# Nanobody substitutions against lipoate-protein ligase

The target is lipoate-protein ligase from Alcaligenes, possibly a single domain of it.

Target sequence: MHAEYKVPGGKLVVIDLDVKDHMIEQARLSGDFFLEPPEALSLINQALQGLSVNSSAEEIAAHVSRALPKDIEMFGLDPQAIGVVVRRALA

Starting nanobody (VHH), numbered sequentially along the chain: QLQLVESGGGLVQAGGSMRLSCAASGSISDYGMGWHRQAPGKQRELVAAIRRGRTIYDDSVKGRFTISRDNTKNTVYLQMNSLKVEDTAVYYCARKKRSYYDEYYWGQGTQVTVSS

This is the structural model for those sequences.
Amino acid sequence: MHAEYKVPGGKLVVIDLDVKDHMIEQARLSGDFFLEPPEALSLINQALQGLSVNSSAEEIAAHVSRALPKDIEMFGLDPQAIGVVVRRALA
Amino acid sequence: QLQLVESGGGLVQAGGSMRLSCAASGSISDYGMGWHRQAPGKQRELVAAIRRGRTIYDDSVKGRFTISRDNTKNTVYLQMNSLKVEDTAVYYCARKKRSYYDEYYWGQGTQVTVSS
């Protein structure tokens, strides 16, 4: 499953999902945004694993926010944008 | 309280060049810095950001704009070349808050007007 979202005022965010048994089995976030430290990308992908395909964009965003260290930096996206693009891919 | 003061804006003809500066009242060396712009009736958008030598640019400015920083002067620059009328906006300097939210401390902005 695949979706793209140009964050208003931000960058292009791309998601690829593998779904099995009504849950996200694997997630691969990509795009022209910038994460500091870069390892935050794998933490986001891990946080998305196991989420129900029926999760709302807001529930996905909240889950990602809880899974990340508070001091990471995101440029051109935020957890809300991740929620939007993942929900788009699951639609 | 951190202060960010932009300068270098003004009127320029299309095809021209301009350099914006942003002086910070405190250290910027451990923070992401950025330039955003807002044209009338539009939302503020990320133009460029820099963190530890890594940079990103909006697609509309790639190859024309260069962000840089001088940590000894607590100053961030935006070199703008090959200016287009579409680049007309208020340009804001921003220092990233250390947060996974896309949050910043903002300057007051400097007007850039590109005439044809």
């Amino acid at each position: 499953m695949h979706a793209e979202y140009k964050v208003p005022g931000g960058k292009l965010v791309v998601i690829d999902l593998d779904v099995k048994d009504h849950m996200i089995e694997q997630a691969r976030l990509s795009g022209d945004f910038f994460l500091e430290p870069p390892e935050a990308l794998s933490l986001i992908n891990q946080a998305l694993q196991g989420l129900s395909v029926n999760s709302s964009a807001e529930e996905i965003a909240a889950h990602v926010s809880r899974a990340l260290p508070k001091d990471i930096e995101m440029f051109g996206l935020d957890p809300q944008a991740i929620g939007v693009v993942v929900r788009r891919a699951l639609a | 309280q951190l202060q960010l003061v932009e300068s270098g804006g003004g009127l320029v003809q299309a095809g021209g060049s301009m350099r914006l500066s942003c002086a910070a009242s405190g250290s910027i060396s451990d923070y992401g810095m950025g330039w955003h712009r807002q044209a009338p009736g539009k939302q503020r958008e990320l133009v460029a950001a820099i963190r530890r030598g890594r940079t990103i640019y909006d697609d509309s400015v790639k190859g024309r704009f260069t962000i840089s920083r001088d940590n000894t002067k607590n100053t961030v620059y935006l070199q703008m070349n090959s200016l287009k009328v579409e680049d007309t906006a208020v340009y804001y300097c921003a220092r990233k808050k250390r947060s996974y939210y896309d949050e910043y401390y903002w300057g007051q902005g400097t007007q850039v007007t590109v005439s044809s």

Every structure and every verdict on binding here comes from a computed prediction of the interface, not from measurement.

## Y101G

What happens when Tyr101, in the binder's CDR3, is cut back to glycine?

Result: The variant ranks lower than the starting design, which remains the current lead. Tyr101 only grazes target Ser65, yet with glycine the binder cannot be placed reliably. So faint a contact does not explain the drop, though glycine may make the loop too flexible.

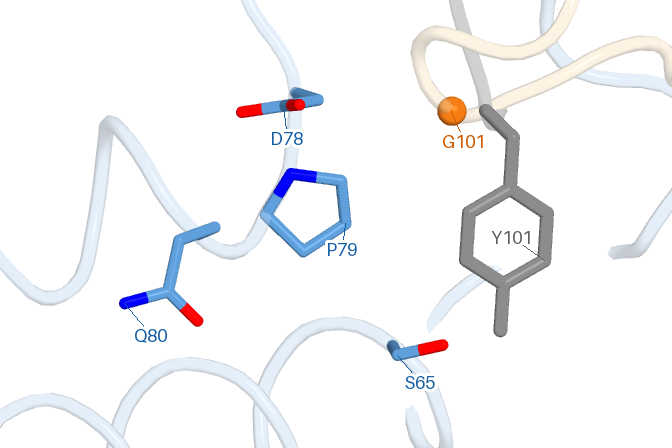
Y101G with target Ser65, Asp78, Pro79 and Gln80, showing the old side chain in gray, the new in orange and target residues in blue. The close-ups each come from a single predicted structure, whose polar contacts are dashed; the text goes by what most predictions agree on, which may be fewer bonds.

## Y100F

Does the hydroxyl of the neighboring CDR3 residue, Tyr100, matter?

Result: Its removal is predicted to be tolerated, and the current lead stays. Tyrosine lightly brushes target Lys70 and Ile72. Phenylalanine settles against both, along with Ser65, Leu68, Met74 and Pro79, and forms a backbone hydrogen bond with Ile72. The added contacts bring no clear gain in rank.

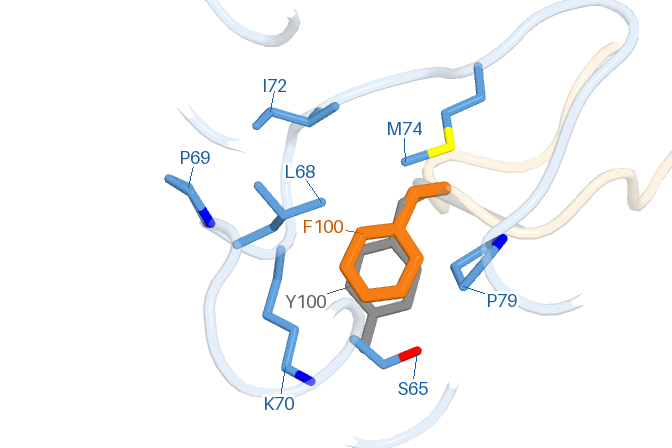
Y100F with target Ser65, Leu68, Lys70, Ile72, Met74 and Pro79.

## Y100L

How does leucine, hydrophobic but not aromatic, fare at the same position?

Result: Predicted affinity is about the same, and the substitution is not kept. Leucine lies against target Ser65, Leu68, Lys70 and Ile72, a closer fit than tyrosine's. Elsewhere, binder Lys96 gains packing with target Met74, while binder Glu45 leaves target Gly9.

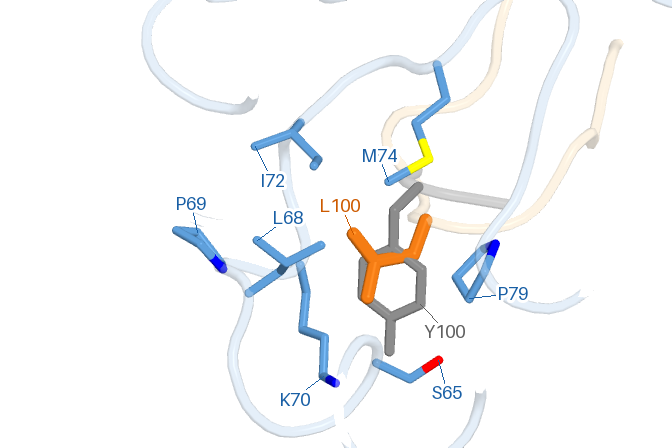
Y100L with target Ser65, Leu68, Lys70 and Ile72.

## K96F

What if an aromatic ring replaces the binder's Lys96 in CDR3?

Result: This variant ranks far lower. Lysine rests against target Glu73 and Phe75 and hydrogen-bonds to the backbone of Met74, whereas phenylalanine yields no dependable model of the complex. The ring can neither donate that bond nor complement the nearby acid, which probably accounts for the loss.

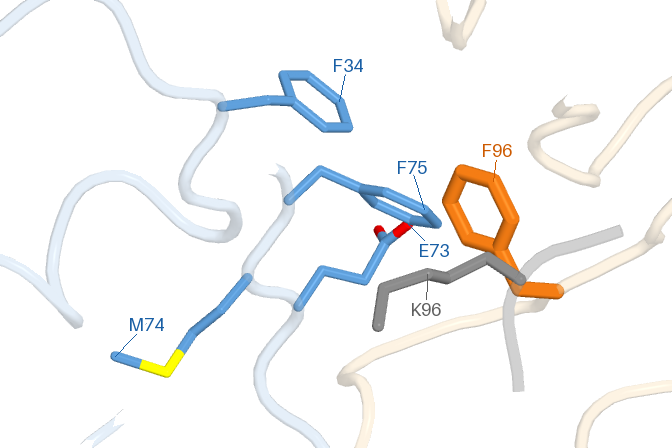
K96F with target Phe34, Glu73, Met74 and Phe75.

## G32K

What does a long, charged side chain do at the binder's Gly32 in CDR1?

Result: It is predicted to be severely damaging. Glycine sits just within reach of target Glu73 and Phe75, and with lysine the binding arrangement becomes uncertain. Although a positive charge might seem to suit Glu73, there may be no room for the side chain.

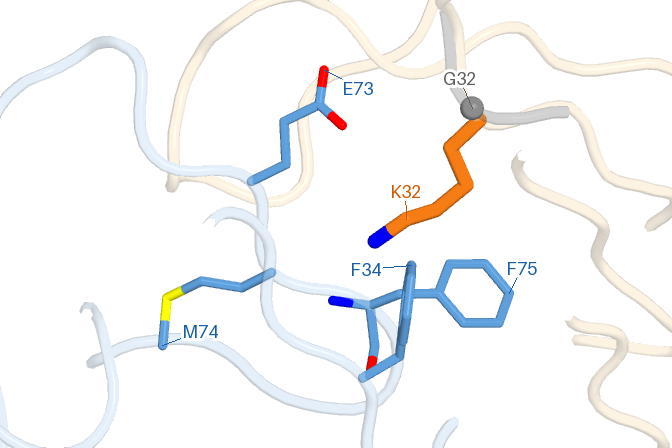
G32K with target Phe34, Glu73, Met74 and Phe75.

## Y104M

Can methionine stand in for the binder's Tyr104 in CDR3?

Result: Predicted affinity is much lower. Tyrosine makes only glancing contact with target Phe75, but the methionine variant has no trustworthy placement. That contact alone does not explain so large an effect, and the ring may help support CDR3.

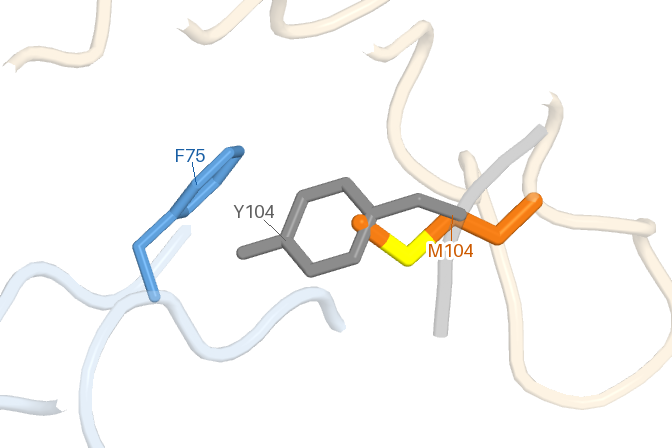
Y104M laid onto the earlier design's pose, with target Phe75.

## I56F

What follows when the binder's Ile56, in CDR2, becomes phenylalanine?

Result: The variant ranks far higher and becomes the current lead. Isoleucine touches only target Phe34, while phenylalanine also reaches Lys11, Asp32 and Phe33. A broad, flat ring plausibly covers this patch better, meeting both aromatic surface and the hydrocarbon stem of a lysine.

Other contacts shift too. Framework Gln43 gains a hydrogen bond to the backbone of target Gly9, and framework Leu46 trades its bond with Gly9 for one with target Lys11 while also meeting Phe75. Binder Glu45 and Arg51 lose their packing with target Gly9 and Phe34, respectively.

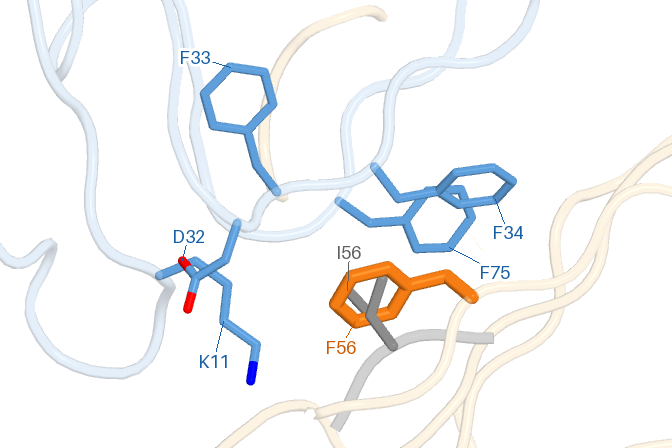
I56F with target Lys11, Asp32, Phe33, Phe34 and Phe75.

## K96E

With Phe56 carried forward, what does reversing the charge of binder Lys96 do?

Result: The reversal is predicted to be highly damaging. Lysine still lies along target Glu73 and Phe75 and bonds to the Met74 backbone, but glutamate leaves the complex without a reliable model. It cannot donate that hydrogen bond and is probably repelled by Glu73.

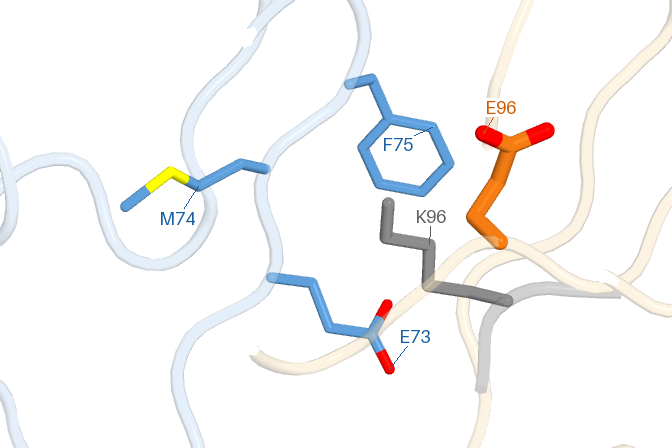
K96E laid onto the earlier design's pose, with target Glu73, Met74 and Phe75.

## F56V

How does a small, branched valine compare with the binder's Phe56?

Result: It ranks far below the current lead. The ring spans target Lys11, Asp32, Phe33 and Phe34, and with valine no convincing bound arrangement emerges. Valine is hydrophobic too, but likely too short to cover this surface.

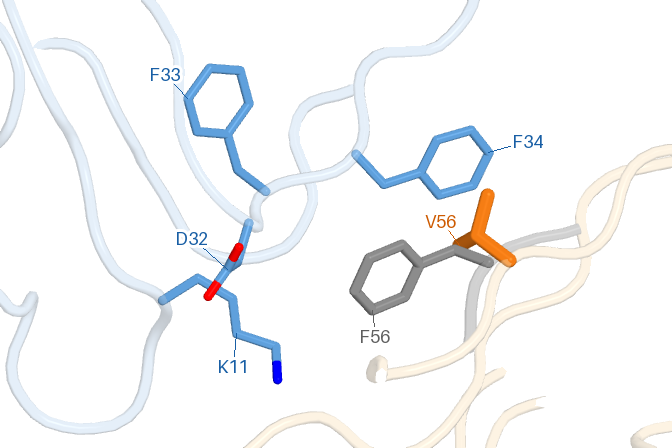
F56V with target Lys11, Asp32, Phe33 and Phe34.

## R51K

Is lysine interchangeable with the binder's Arg51 in CDR2?

Result: No, predicted affinity is far lower. Arginine forms salt bridges with target Glu36 and Glu73 and hydrogen bonds to the backbones of Glu36 and Asp71. Lysine touches Phe34, Glu36 and Glu73 but makes none of those bonds, and binder Arg52 and Arg54 lose packing with Glu36. The site appears to need arginine's forked guanidinium group, which bonds in several directions at once.

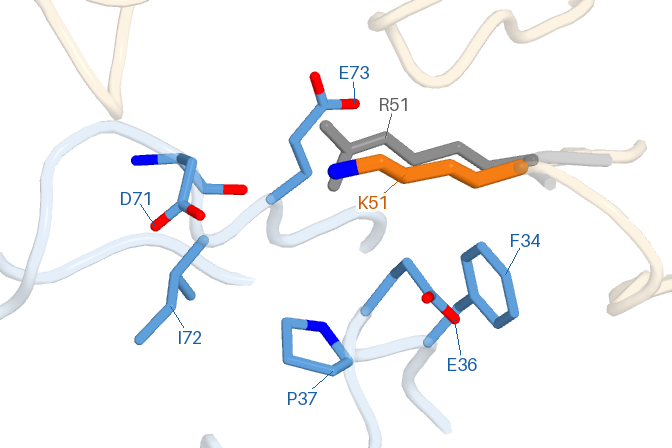
R51K with target Phe34, Glu36, Asp71 and Glu73.

## Y104M with Phe56

How does methionine at binder position 104 fare now that Phe56 is present?

Result: Again the variant ranks much lower. In the current lead, Tyr104 sits against target Phe75, and with methionine the binder's position is unresolved. The same outcome in both backgrounds suggests that a flexible chain cannot do this ring's job.

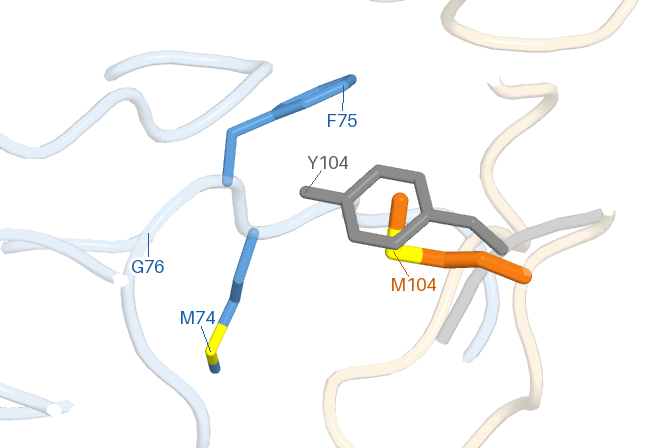
Y104M laid onto the earlier design's pose, with target Met74, Phe75 and Gly76.

## F56N

What if the binder's Phe56 becomes a polar asparagine?

Result: The substitution is predicted to be strongly damaging. Asparagine keeps contact with target Phe34 but gives up Lys11, Asp32 and Phe33, probably because it offers too little surface. Binder Arg52 moves its salt bridge from target Glu36 to Asp71, binder Tyr101 leaves target Pro79, and a new backbone bond between binder Ser99 and target Met74 does not compensate.

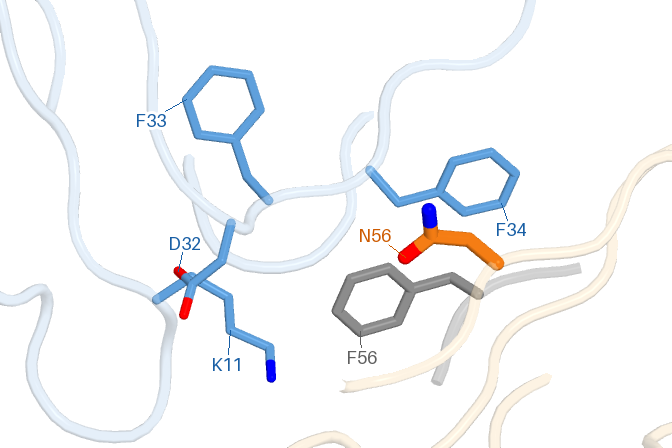
F56N with target Lys11, Asp32, Phe33 and Phe34.

## Y100L with Phe56

How does leucine at binder position 100 fare now that Phe56 is present?

Result: It is predicted to be advantageous, making I56F+Y100L the current lead. In this background, tyrosine contacts target Ser65, Lys70, Ile72, Met74 and Pro79, with hydrogen bonds to Lys70 and the Ser65 backbone. Leucine drops those bonds and nestles among Ser65, Leu68, Ile72 and Pro79. It may fit this largely nonpolar patch better, but its earlier neutral outcome suggests that the benefit depends on the rest of the interface.

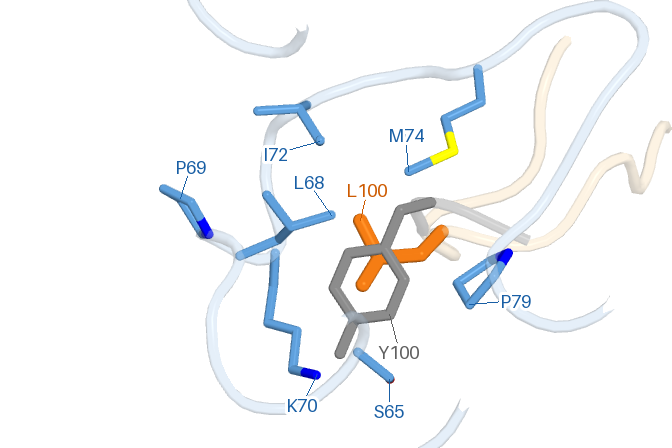
Y100L with target Ser65, Leu68, Lys70, Ile72, Met74 and Pro79.

## R51H

Can histidine take over from the binder's Arg51?

Result: The variant ranks far lower. Histidine stays against target Glu36 and Glu73 without arginine's salt bridges or backbone bonds, presumably because it is shorter and mostly uncharged. Binder Arg54 replaces Arg52 in bridging to Glu36, and binder Gly32 loses its backbone hydrogen bond to Glu73.

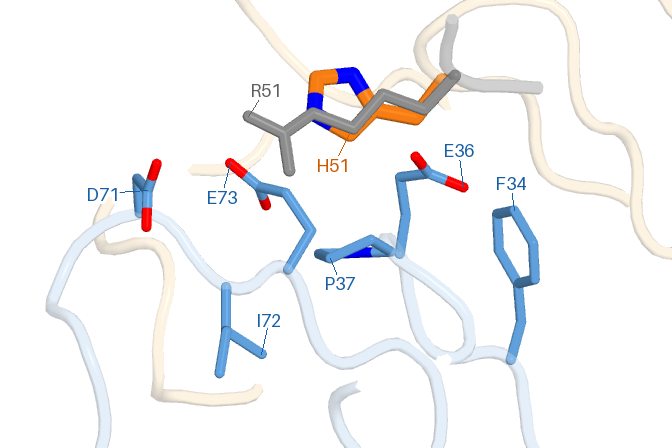
R51H with target Phe34, Glu36, Asp71 and Glu73.

## K96E with Phe56 and Leu100

What does glutamate at binder position 96 do alongside both retained substitutions?

Result: Predicted affinity is once more much lower. Lysine holds the same contacts with target Glu73, Met74 and Phe75, and the glutamate variant cannot be positioned with confidence. Together with K96F, this points to a need for a positively charged hydrogen-bond donor.

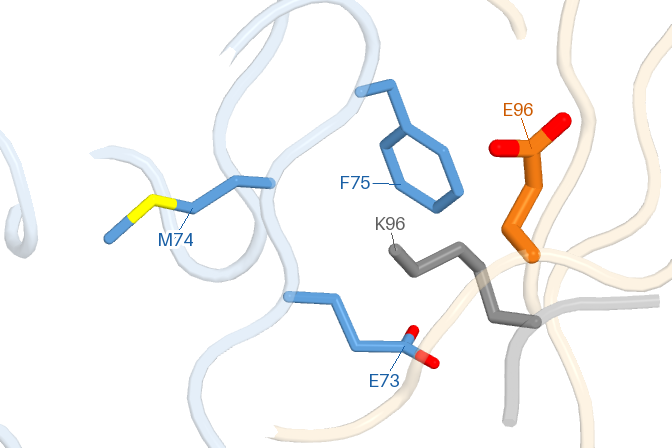
K96E with target Glu73, Met74 and Phe75.

## F56M

How does a long, flexible methionine serve in place of binder Phe56?

Result: It ranks much lower. Methionine reaches target Lys11 and Phe34 but misses Asp32 and Phe33. Despite some new contacts elsewhere, binder Arg51 loses its salt bridge to target Glu36 and its bonds to the Glu36 and Asp71 backbones. The ring may therefore help position the rest of CDR2.

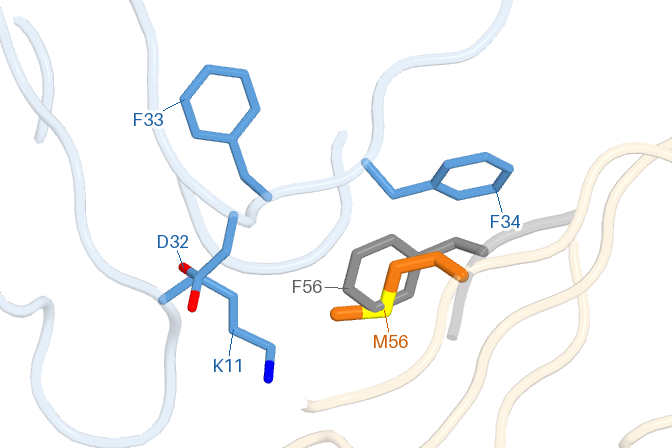
F56M with target Lys11, Asp32, Phe33 and Phe34.

## D102V

What happens when the binder's Asp102, in CDR3, becomes a nonpolar valine?

Result: The change is predicted to be damaging. Aspartate touches target Gly76 and hydrogen-bonds to its backbone. Valine instead meets target Asp78, which binder Tyr101 no longer contacts. Losing the polar link to this target loop is a likely cause.

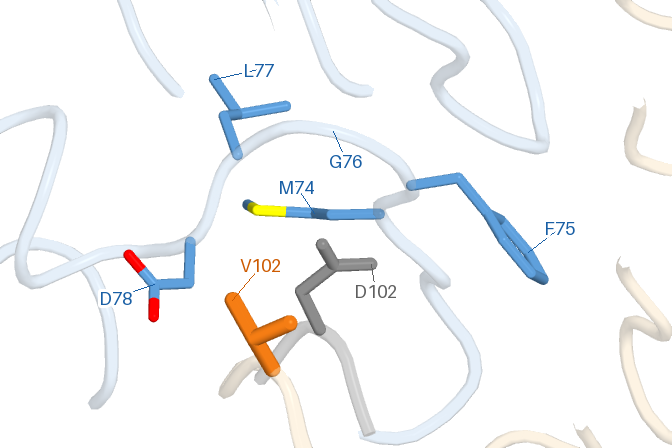
D102V with target Gly76, Leu77 and Asp78.

## R54I

Can isoleucine replace the binder's Arg54 in CDR2?

Result: Predicted affinity is far lower. Arginine lies against target Phe34 and Pro38 and donates a hydrogen bond to the Leu35 backbone. Isoleucine touches Phe34 and Glu36 but cannot make that bond. Binder Arg51 also loses its salt bridge to target Glu73 and its bond to the Glu36 backbone, so the harm may spread through the loop.

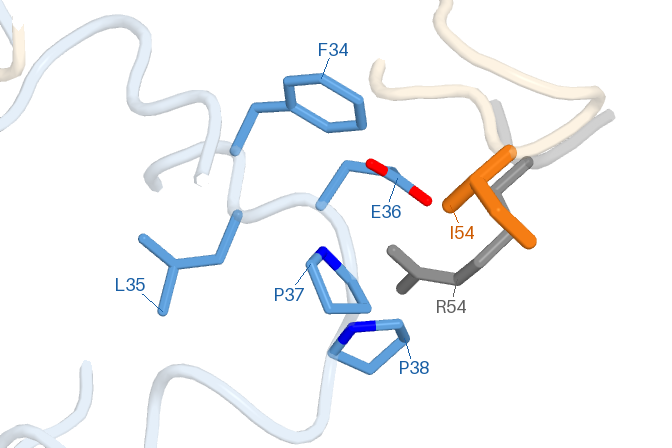
R54I with target Phe34, Leu35, Glu36 and Pro38.

## R52H

Can histidine replace the binder's Arg52 in CDR2?

Result: The substitution is predicted to be tolerated, ranking about level, and the current lead stays. Arginine forms a salt bridge with target Glu36, while histidine remains against that residue and hydrogen-bonds to it. A polar partner for Glu36 seems sufficient here.

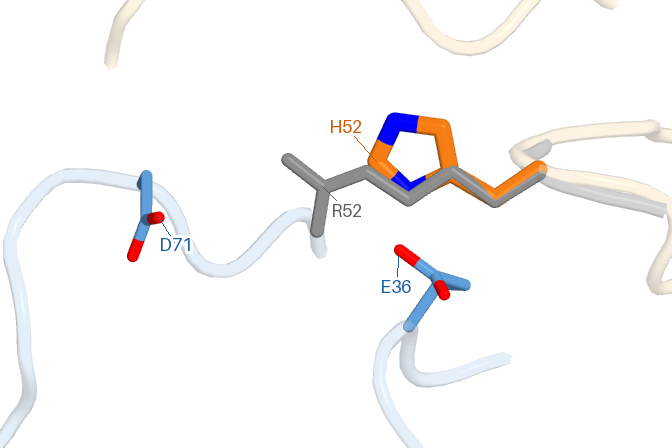
R52H with target Glu36 and Asp71.

## The resulting design

The best design overall is I56F+Y100L. It ranks far higher than the start, and its interface is predicted with moderate confidence.

Final sequence: QLQLVESGGGLVQAGGSMRLSCAASGSISDYGMGWHRQAPGKQRELVAAIRRGRTFYDDSVKGRFTISRDNTKNTVYLQMNSLKVEDTAVYYCARKKRSLYDEYYWGQGTQVTVSS

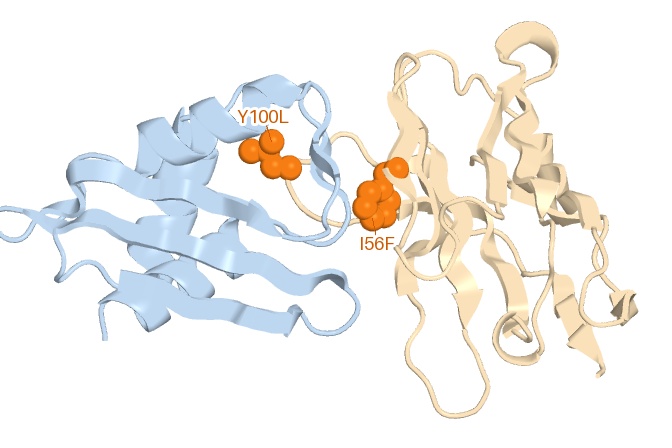
The whole final complex, with the target pale blue, the binder pale orange and the side chains changed by I56F+Y100L as orange spheres.

## What does this target want from a binder?

In CDR2, the predictions favor phenylalanine at position 56, covering target Lys11 and Asp32 through Phe34. Isoleucine, valine, asparagine and methionine all rank far below it. They also favor Arg51, bridging target Glu36 and Glu73, and Arg54, bonding to the target's Leu35 backbone. Position 52 is more forgiving and accepts histidine.

In CDR3, they favor Lys96 beside target Glu73, Met74 and Phe75, Tyr104 against Phe75, and Asp102 at target Gly76. Leucine at binder position 100 suits the patch around target Leu68, Ile72 and Pro79, although its advantage appears only with Phe56 present.

The predictions argue against lysine or histidine at binder position 51, phenylalanine or glutamate at 96, isoleucine at 54, valine at 102 and methionine at 104. They also disfavor lysine at Gly32 and glycine at Tyr101, so a binder residue that makes little contact is not necessarily free to change.